# A nanobody against a bacterial nucleoside deaminase

The surface this nanobody covers is mostly helical. It brings together a helix near the start of the deaminase, a short helical stretch further along, and a helix near the end that runs out into a loop. Valines and other nonpolar residues lie among charged side chains.

Target sequence: MNFTDEKFLRQAIAIAKRARDKGNHPFGAVLVNESGVVLLEGENTVNTEHDATGHAEMNLVRAACKIYDAATLAKCTLYSSTEPCPMCAGAIFWSGIGRVVYALSEAELYAFAPDSENKLPLGCREILAHGGRAVEVIGPAMEDEARVVHVGFWEK

Starting nanobody: QVQLQESGGGLVQAGGSLRLSCAASGQTDGIYYMGWFRQAPGKEREFVALIALILGFTYYADSVQGRFTISRDNAETTVYLQMNSLKPEDTAVYYCAASLSSRIYSFDDLEYWGQGTQVTVSS

Structure prediction before any mutation:
């Protein structure tokens, strides 16, 4: 984890707050190229678009694949405020994105709603490690900052 | 240990404004969250606003969104609640609260509480 990665994780966390303020789930993501340029942002739109798949990473990957080829995406980093779920990990794999950095772990996220049955407890590092293409995974990181956006959101 | 002292309560006409202050003393360097709660006679204490001091993120109850603003003084651990467009239903004792833990899950998890300050909004 370097200073540049922490900067972009904070941007993802700020996007998560923006999603929450709109009434969506508090998740945000940023796509950054090898030169440190932000190419795209993604935020959760599950509630405002009535789309169960409207995760921050999904929205970002879907947009990125319309604009950039796999060779370009292989040199990019996706920064996520929270560990990608199994659906989003799969999307990241198919997109060709070469590097994933995430802040809040799935385990820490699930601690906000310990009695919920809406959990897919399989880590993105494990999922991506089964793929035929190497994807660098860095995280968890900055969890004291990353958890802030979830306080008071997931109460039964 | 942290001690919290509220000030700025009083009587105000409906539609008016009031600014509450909460000064923290003691082990203030470790405060992660500060917030405001209120309790009207015969009702349960309810969440009003929270600020996460590490990032400056703010949260509001639906009933006050757009009318109240929580903010802080960077030089001291003092938090303010600016209350605009006040309504008679905002009448309550307002409590400041704080947490020294980054690992809260709910707005109700704050561990330190002030004595409260009365806000009365006349119609």
């Amino acid at each position: 984890m370097n200073f540049t990665d922490e900067k972009f994780l904070r941007q993802a966390i700020a996007i998560a707050k923006r999603a929450r303020d709109k009434g969506n789930h508090p998740f945000g993501a940023v796509l950054v190229n090898e030169s440190g340029v932000v190419l795209l942002e993604g935020e959760n739109t599950v509630n405002t678009e009535h789309d169960a798949t409207g995760h921050a990473e999904m929205n970002l990957v879907r947009a990125a694949c319309k604009i950039y080829d796999a060779a370009t995406l292989a040199k990019c980093t996706l920064y996520s405020s929270t560990e990608p779920c199994p659906m989003c990990a799969g999307a990241i794999f198919w997109s060709g994105i070469g590097r994933v950095v995430y802040a809040l772990s799935e385990a820490e996220l699930y601690a906000f709603a310990p009695d919920s049955e809406n959990k897919l407890p399989l880590g993105c590092r494990e999922i991506l490690a089964h793929g035929g293409r190497a994807v660098e995974v860095i995280g968890p990181a900055m969890e004291d900052e990353a958890r802030v956006v979830h306080v008071g959101f997931w109460e039964k | 240990q942290v001690q919290l002292q509220e000030s700025g309560g009083g009587l105000v006409q409906a539609g008016g404004s009031l600014r509450l202050s909460c000064a923290a003393s003691g082990q203030t360097d470790g405060i992660y969250y500060m917030g405001w709660f209120r309790q009207a006679p015969g009702k349960e204490r309810e969440f009003v606003a929270l600020i996460a001091l590490i990032l400056g993120f703010t949260y509001y109850a639906d009933s006050v969104q757009g009318r109240f603003t929580i903010s802080r003084d960077n030089a001291e651990t003092t938090v303010y609640l600016q209350m605009n467009s006040l309504k008679p239903e905002d009448t309550a004792v307002y409590y400041c609260a704080a947490s020294l833990s980054s690992r809260i899950y709910s707005f109700d998890d704050l561990e330190y509480w002030g004595q409260g300050t009365q806000v009365t909004v006349s119609s």

Numbering is sequential along each chain, with no antibody scheme. All structures and changes in binding described here are computed, and none is measured. Each candidate is made from the best design so far and compared with it. Substitutions are always in the nanobody, whose CDR1 includes positions 32 and 33, CDR2 positions 52 to 59, and CDR3 positions 102 to 107.

## Around the target's Val151

What do I104L and S106R do together in CDR3?

Prediction: The candidate is far superior by the score and becomes the best design so far. Leu104 rests on the target's Val151 as isoleucine did, but loses a backbone hydrogen bond to Arg147. Arg106 grazes the target's Gly152 and Glu155, where serine grazed Val151 and Gly152. Elsewhere, the binder's Tyr32 gains packing and a hydrogen bond with the target's Asp144, which may help. Neither substitution can be credited alone.

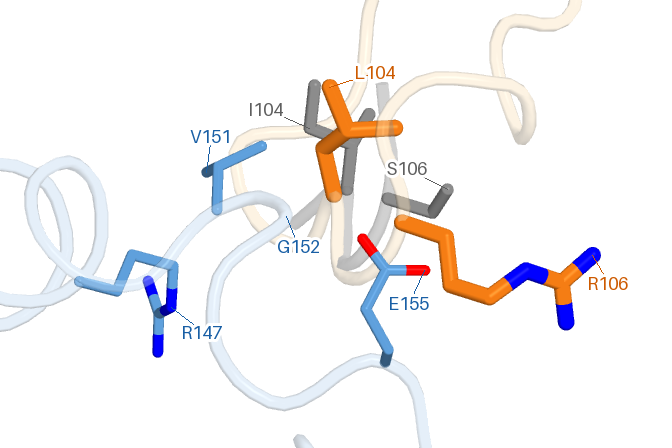
I104L and S106R beside target Arg147, Val151, Gly152 and Glu155, with old side chains gray, new ones orange and target residues blue. Dashes in these pictures mark polar contacts in a single prediction; the discussion ignores those that don't recur across predictions.

How does the set Y33W, Y59N, S102G and Y105V fare?

Prediction: It underperforms badly in silico, with no reliable binding pose. The original residues reach across the site: Tyr33 to the target's Val148 and Val151, Tyr59 to Lys17 and Arg20, Ser102 to Asp144 and Arg147, and Tyr105 to Ala111 and Phe112. Shrinking three while enlarging the fourth plausibly spoils the fit.

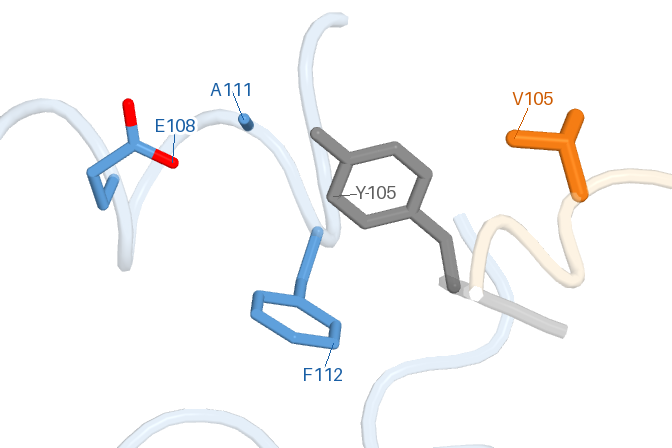
Y105V, laid onto the earlier pose, near target Glu108, Ala111 and Phe112.

What about Y33K alone in CDR1?

Prediction: This one is far inferior by the score, and the complex cannot be modelled with confidence. Tyr33 lies against the target's Val148 and Val151. Lysine would bring a positive charge to those nonpolar side chains and near Arg147, a likely mismatch.

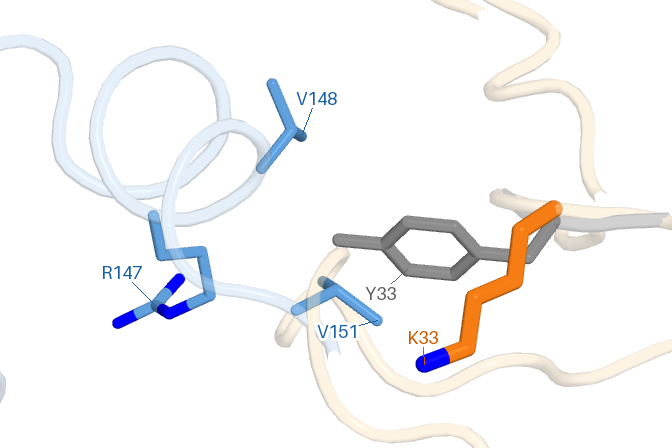
Y33K, laid onto the earlier pose, near target Arg147, Val148 and Val151.

## From the target's Lys17 to Glu145

What follows from pairing Y32R with Y59M?

Prediction: The pair underperforms by a wide margin in silico. Arg32 makes a salt bridge with the target's Asp144 in place of tyrosine's packing and hydrogen bond. Met59 touches the target's Lys17, Val148 and Val149, but gives up Arg20 and a hydrogen bond to the Val148 backbone. Neighboring binder residues also change partners. The new salt bridge may be poor compensation for two lost rings.

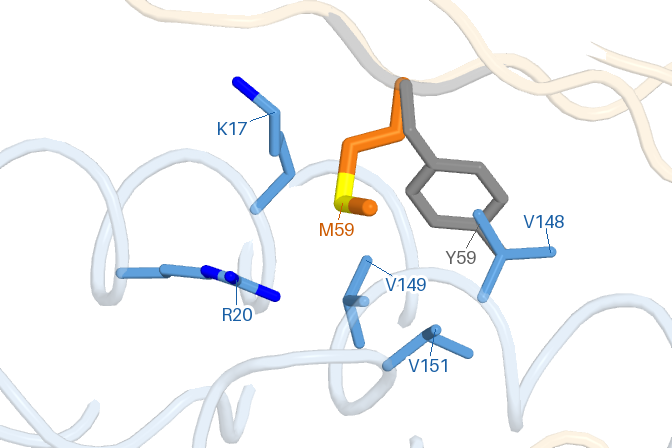
Y59M, with the old binder laid onto the new pose, near target Lys17, Arg20, Val148 and Val149.

Where do A52L, T58D, R103Q and L104Y lead?

Prediction: The result is far inferior by the score, and its placement on the target is uncertain. Ala52 and Leu104 sit against the target's Val148 and Val151, where bigger side chains may not fit. Glutamine cannot reproduce Arg103's salt bridge with the target's Glu108. Thr58 binds the target's Lys17 through its backbone, so aspartate's effect is harder to judge.

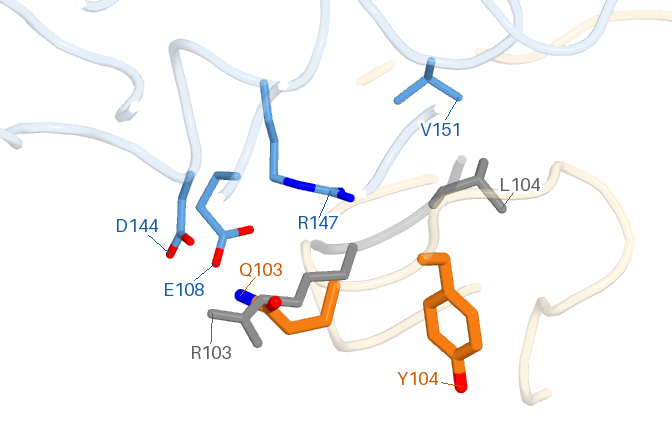
R103Q and L104Y near target Glu108, Asp144, Arg147 and Val151.

How do I54R, R103S, Y105F and R106S work as a group?

Prediction: In silico, the group underperforms heavily. Arg54 finds no lasting partner, whereas isoleucine leaned on the target's Glu145. Ser103 forms a backbone hydrogen bond to the target's Arg147 but loses the Glu108 salt bridge, and the binder's Tyr32 leaves Asp144. These losses seem to outweigh Phe105's preserved packing against the target's Ala111 and Phe112 and Ser106's new hydrogen bond to Glu155.

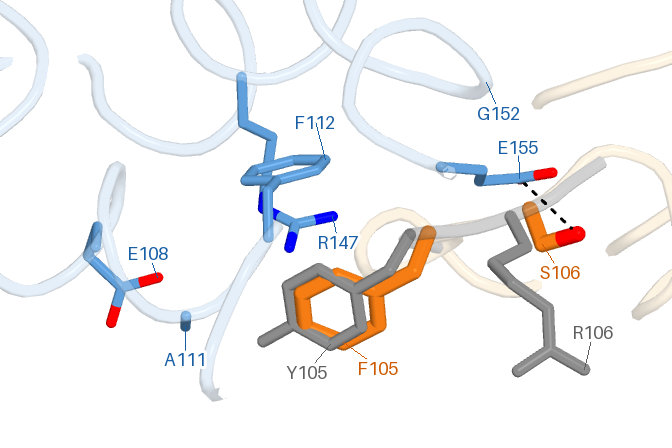
Y105F and R106S near target Ala111, Phe112, Gly152 and Glu155.

What does L55M do in CDR2?

Prediction: Methionine is superior by the score and is carried forward. It keeps leucine's contacts with the target's Glu145 and Val148 and also reaches Ile13. The longer, flexible side chain probably helps by spanning nonpolar surface on two helices.

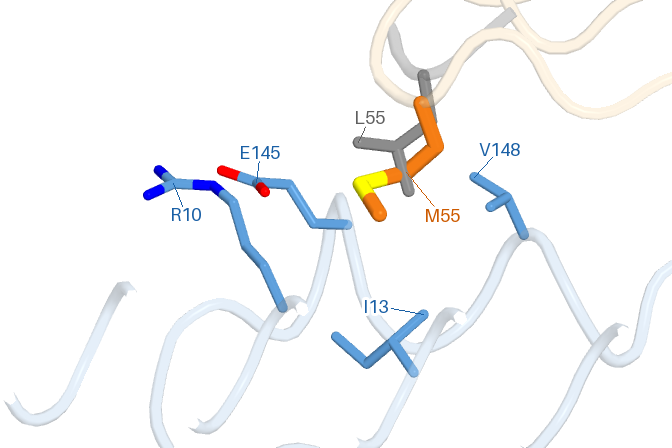
L55M among target Arg10, Ile13, Glu145 and Val148.

## The valine patch and its adjoining loop

What happens with Y32S, L104E, R106H and F107Y?

Prediction: The candidate is far inferior by the score, and no dependable pose emerges. Serine removes the ring that meets the target's Asp144, while glutamate puts a charge where Leu104 covers Val151. Histidine shortens Arg106, which now reaches the target's Glu155 and Lys156, and tyrosine adds a hydroxyl to the ring lying on Val151 and Gly152. Any of these could contribute.

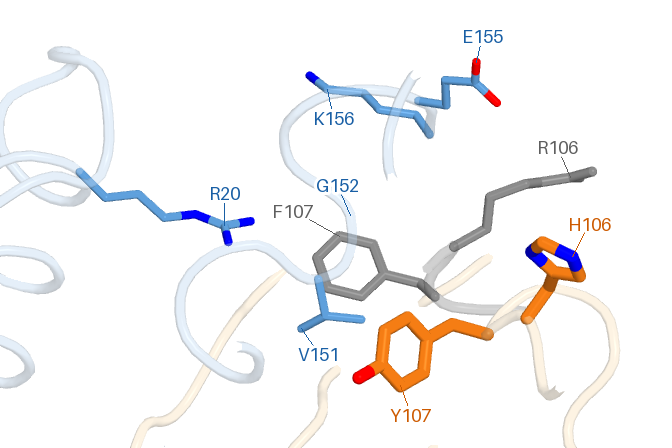
F107Y and R106H, laid onto the earlier pose, near target Val151, Gly152, Glu155 and Lys156.

And Y33V, I54T, Y59F and S102P, spread over all three CDRs?

Prediction: Together they outperform the best design so far in silico, and all four are kept. Phe59 lacks tyrosine's hydrogen bond to the target's Val148 backbone, but retains Lys17 and Arg20 and adds packing against Val148 and Val149. Pro102 stays on the target's Asp144, trading serine's side-chain hydrogen bonds for a backbone bond to Arg147. Val33 and Thr54 only brush the target's Val148 and Glu145, respectively.

The binder's Tyr32 now touches Val148 and bonds to the Asp144 backbone, while Met55 shifts from Glu145 and Val148 toward the target's Arg10. Better nonpolar packing or a stiffer CDR3 could explain the gain, but no substitution is isolated.

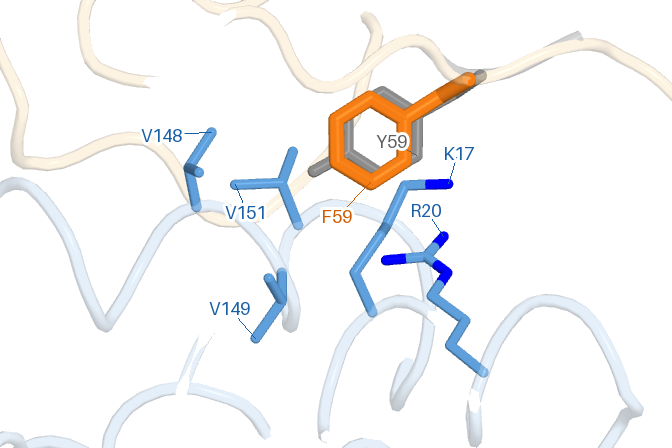
Y59F near target Lys17, Arg20, Val148 and Val149.

What is the effect of F107Q in CDR3?

Prediction: Glutamine is inferior by the score. It touches the target's Val151 and Gly152 just as phenylalanine does, so the contacts alone do not explain the drop. A polar amide is presumably a poorer cover for this surface than a flat, nonpolar ring.

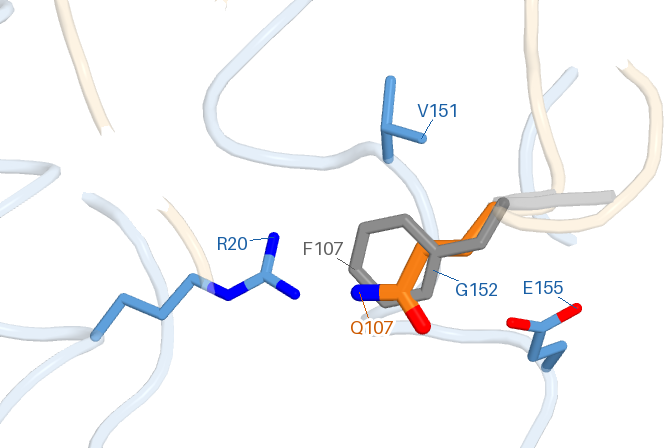
F107Q near target Arg20, Val151, Gly152 and Glu155.

How do F59S, Y105R, R106Q and F107Y compare?

Prediction: They underperform severely in silico, leaving the binding mode unresolved. Serine is too small to match Phe59's spread across the target's Lys17, Arg20, Val148 and Val149. Arg105 would put a positive charge where tyrosine accepts a hydrogen bond from, or otherwise pairs with, the target's Arg147. Both are plausible costs, though inseparable from the changes facing Glu155 and Val151.

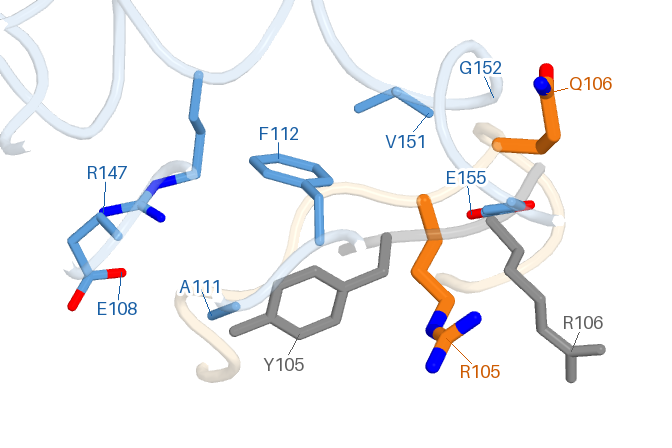
Y105R and R106Q near target Ala111, Phe112, Arg147 and Glu155.

## The flanks and edges of the site

What comes of F57D with Y105L?

Prediction: By the score, this pair is far inferior. Phe57 covers the target's Ile13, Ala14, Lys17 and Val149, whereas aspartate keeps only Lys17. Leu105 preserves the contacts with the target's Ala111 and Phe112 and the backbone bond to Gly152, but loses the Arg147 hydrogen bond. Uncovering the nonpolar patch is a likely cost, although position 105 may share the blame.

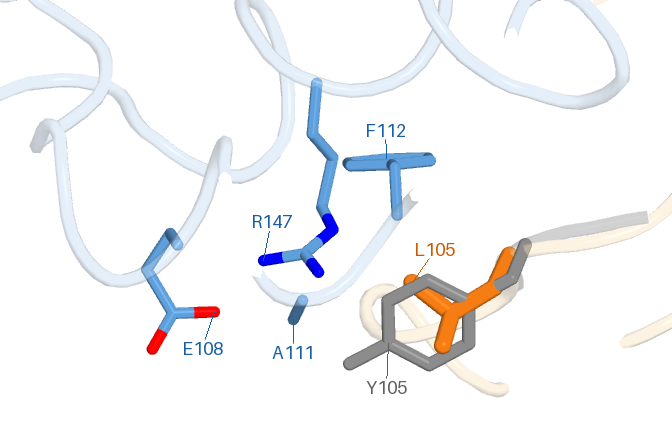
Y105L near target Glu108, Ala111, Phe112 and Arg147.

What if Y32L and R103L put leucine in both CDR1 and CDR3?

Prediction: The candidate underperforms greatly in silico. Leu32 makes no consistent contact, where tyrosine met the target's Asp144 and Val148. Leu103 only skims the target's Arg147 and cannot form the Glu108 salt bridge. Removing the like-charge pairing with Arg147 apparently does not offset these losses.

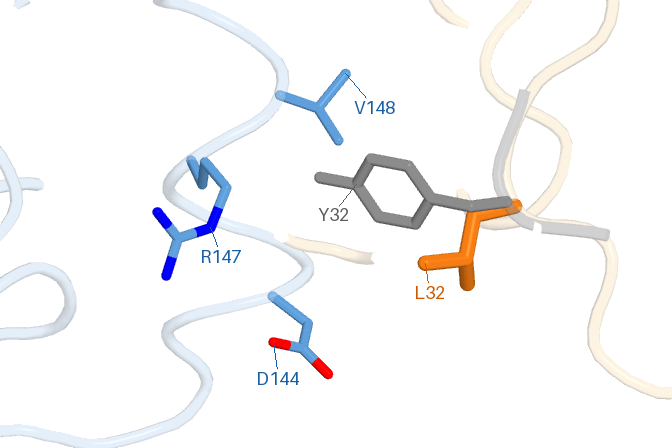
Y32L near target Asp144, Arg147 and Val148.

How does F107N fare alone?

Prediction: Asparagine is far inferior by the score. It makes only glancing contact with the target's Val151, Gly152 and Glu155, and the binder's Tyr105 loses its hydrogen bond to Arg147. Asparagine is polar like glutamine but shorter, so poorer coverage may explain the larger drop.

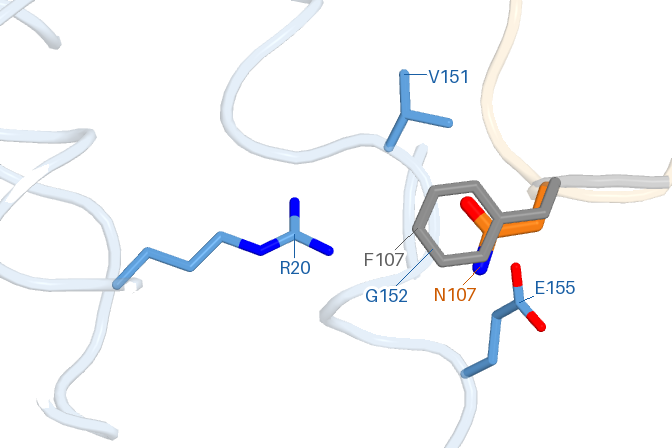
F107N near target Arg20, Val151, Gly152 and Glu155.

What do Y32V, F57M, T58S and Y105K add up to?

Prediction: They underperform by a large margin in silico. Val32 loses hold of the target, and Met57 keeps the target's Lys17 and Val149 but not Ile13 or Ala14. Ser58 preserves the backbone bond to Lys17. Lys105 still lies along the target's Ala111 and Phe112, exchanging the Arg147 hydrogen bond for one to the Ala111 backbone. Lost aromatic packing is a plausible common thread.

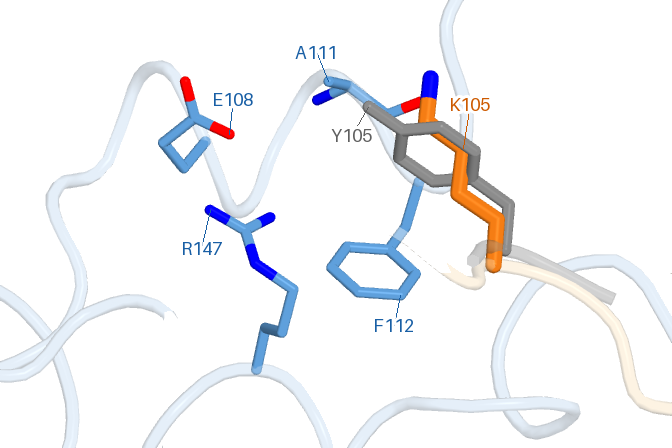
Y105K near target Glu108, Ala111, Phe112 and Arg147.

What does T54A do in CDR2?

Prediction: The two designs are about level by the score, and threonine stays. Either side chain only brushes the target's Glu145, which suggests that threonine contributes little here.

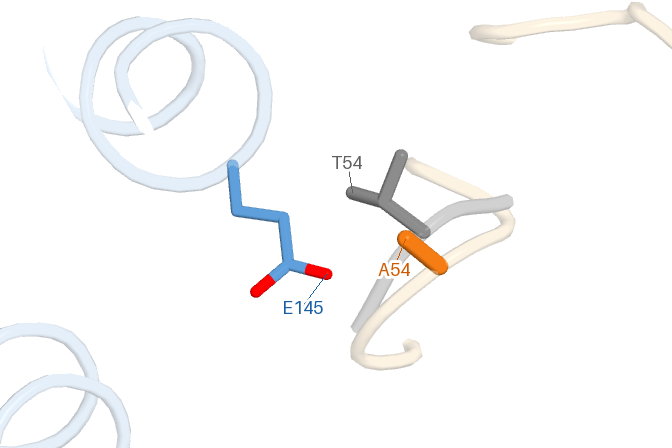
T54A beside target Glu145.

## What this surface wants

The best design overall carries Y33V, I54T, L55M, Y59F, S102P, I104L and S106R. It far outperforms the starting nanobody in silico, and its interface is predicted with confidence.

Final nanobody: QVQLQESGGGLVQAGGSLRLSCAASGQTDGIYVMGWFRQAPGKEREFVALIALTMGFTFYADSVQGRFTISRDNAETTVYLQMNSLKPEDTAVYYCAASLSPRLYRFDDLEYWGQGTQVTVSS

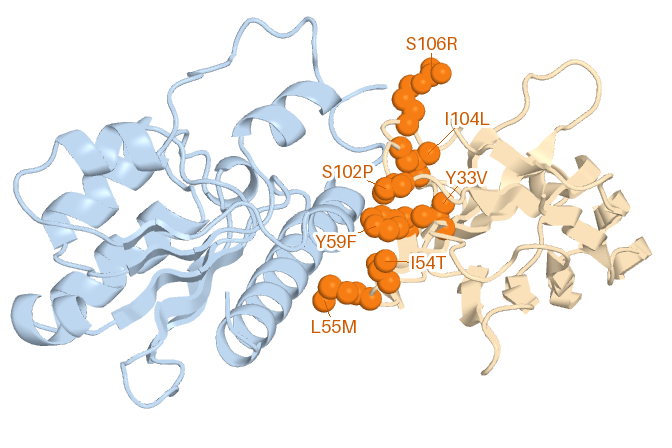
The final complex, with the target pale blue, the binder pale orange and side chains that differ from the start as orange spheres.

The predictions favor nonpolar cover for the target's Ile13, Val148, Val149 and Val151. Single substitutions give the clearest evidence: methionine over leucine at binder position 55, phenylalanine over polar amides at 107, and no lysine at 33.

The other preferences are inferred from combined changes. They point to aromatic rings at binder positions 57 and 59, tyrosine at 32 against the target's Asp144, and tyrosine at 105 against Ala111 and Phe112. Arginine at 103 supplies the salt bridge to the target's Glu108. Ala52, Pro102, Leu104 and Arg106 suit the modelled interface, and small side chains suffice at 33 and 54.

The predictions argue against putting charges on the valine patch or giving up the rings at 32, 57, 59, 105 and 107, even for a new salt bridge or hydrogen bond.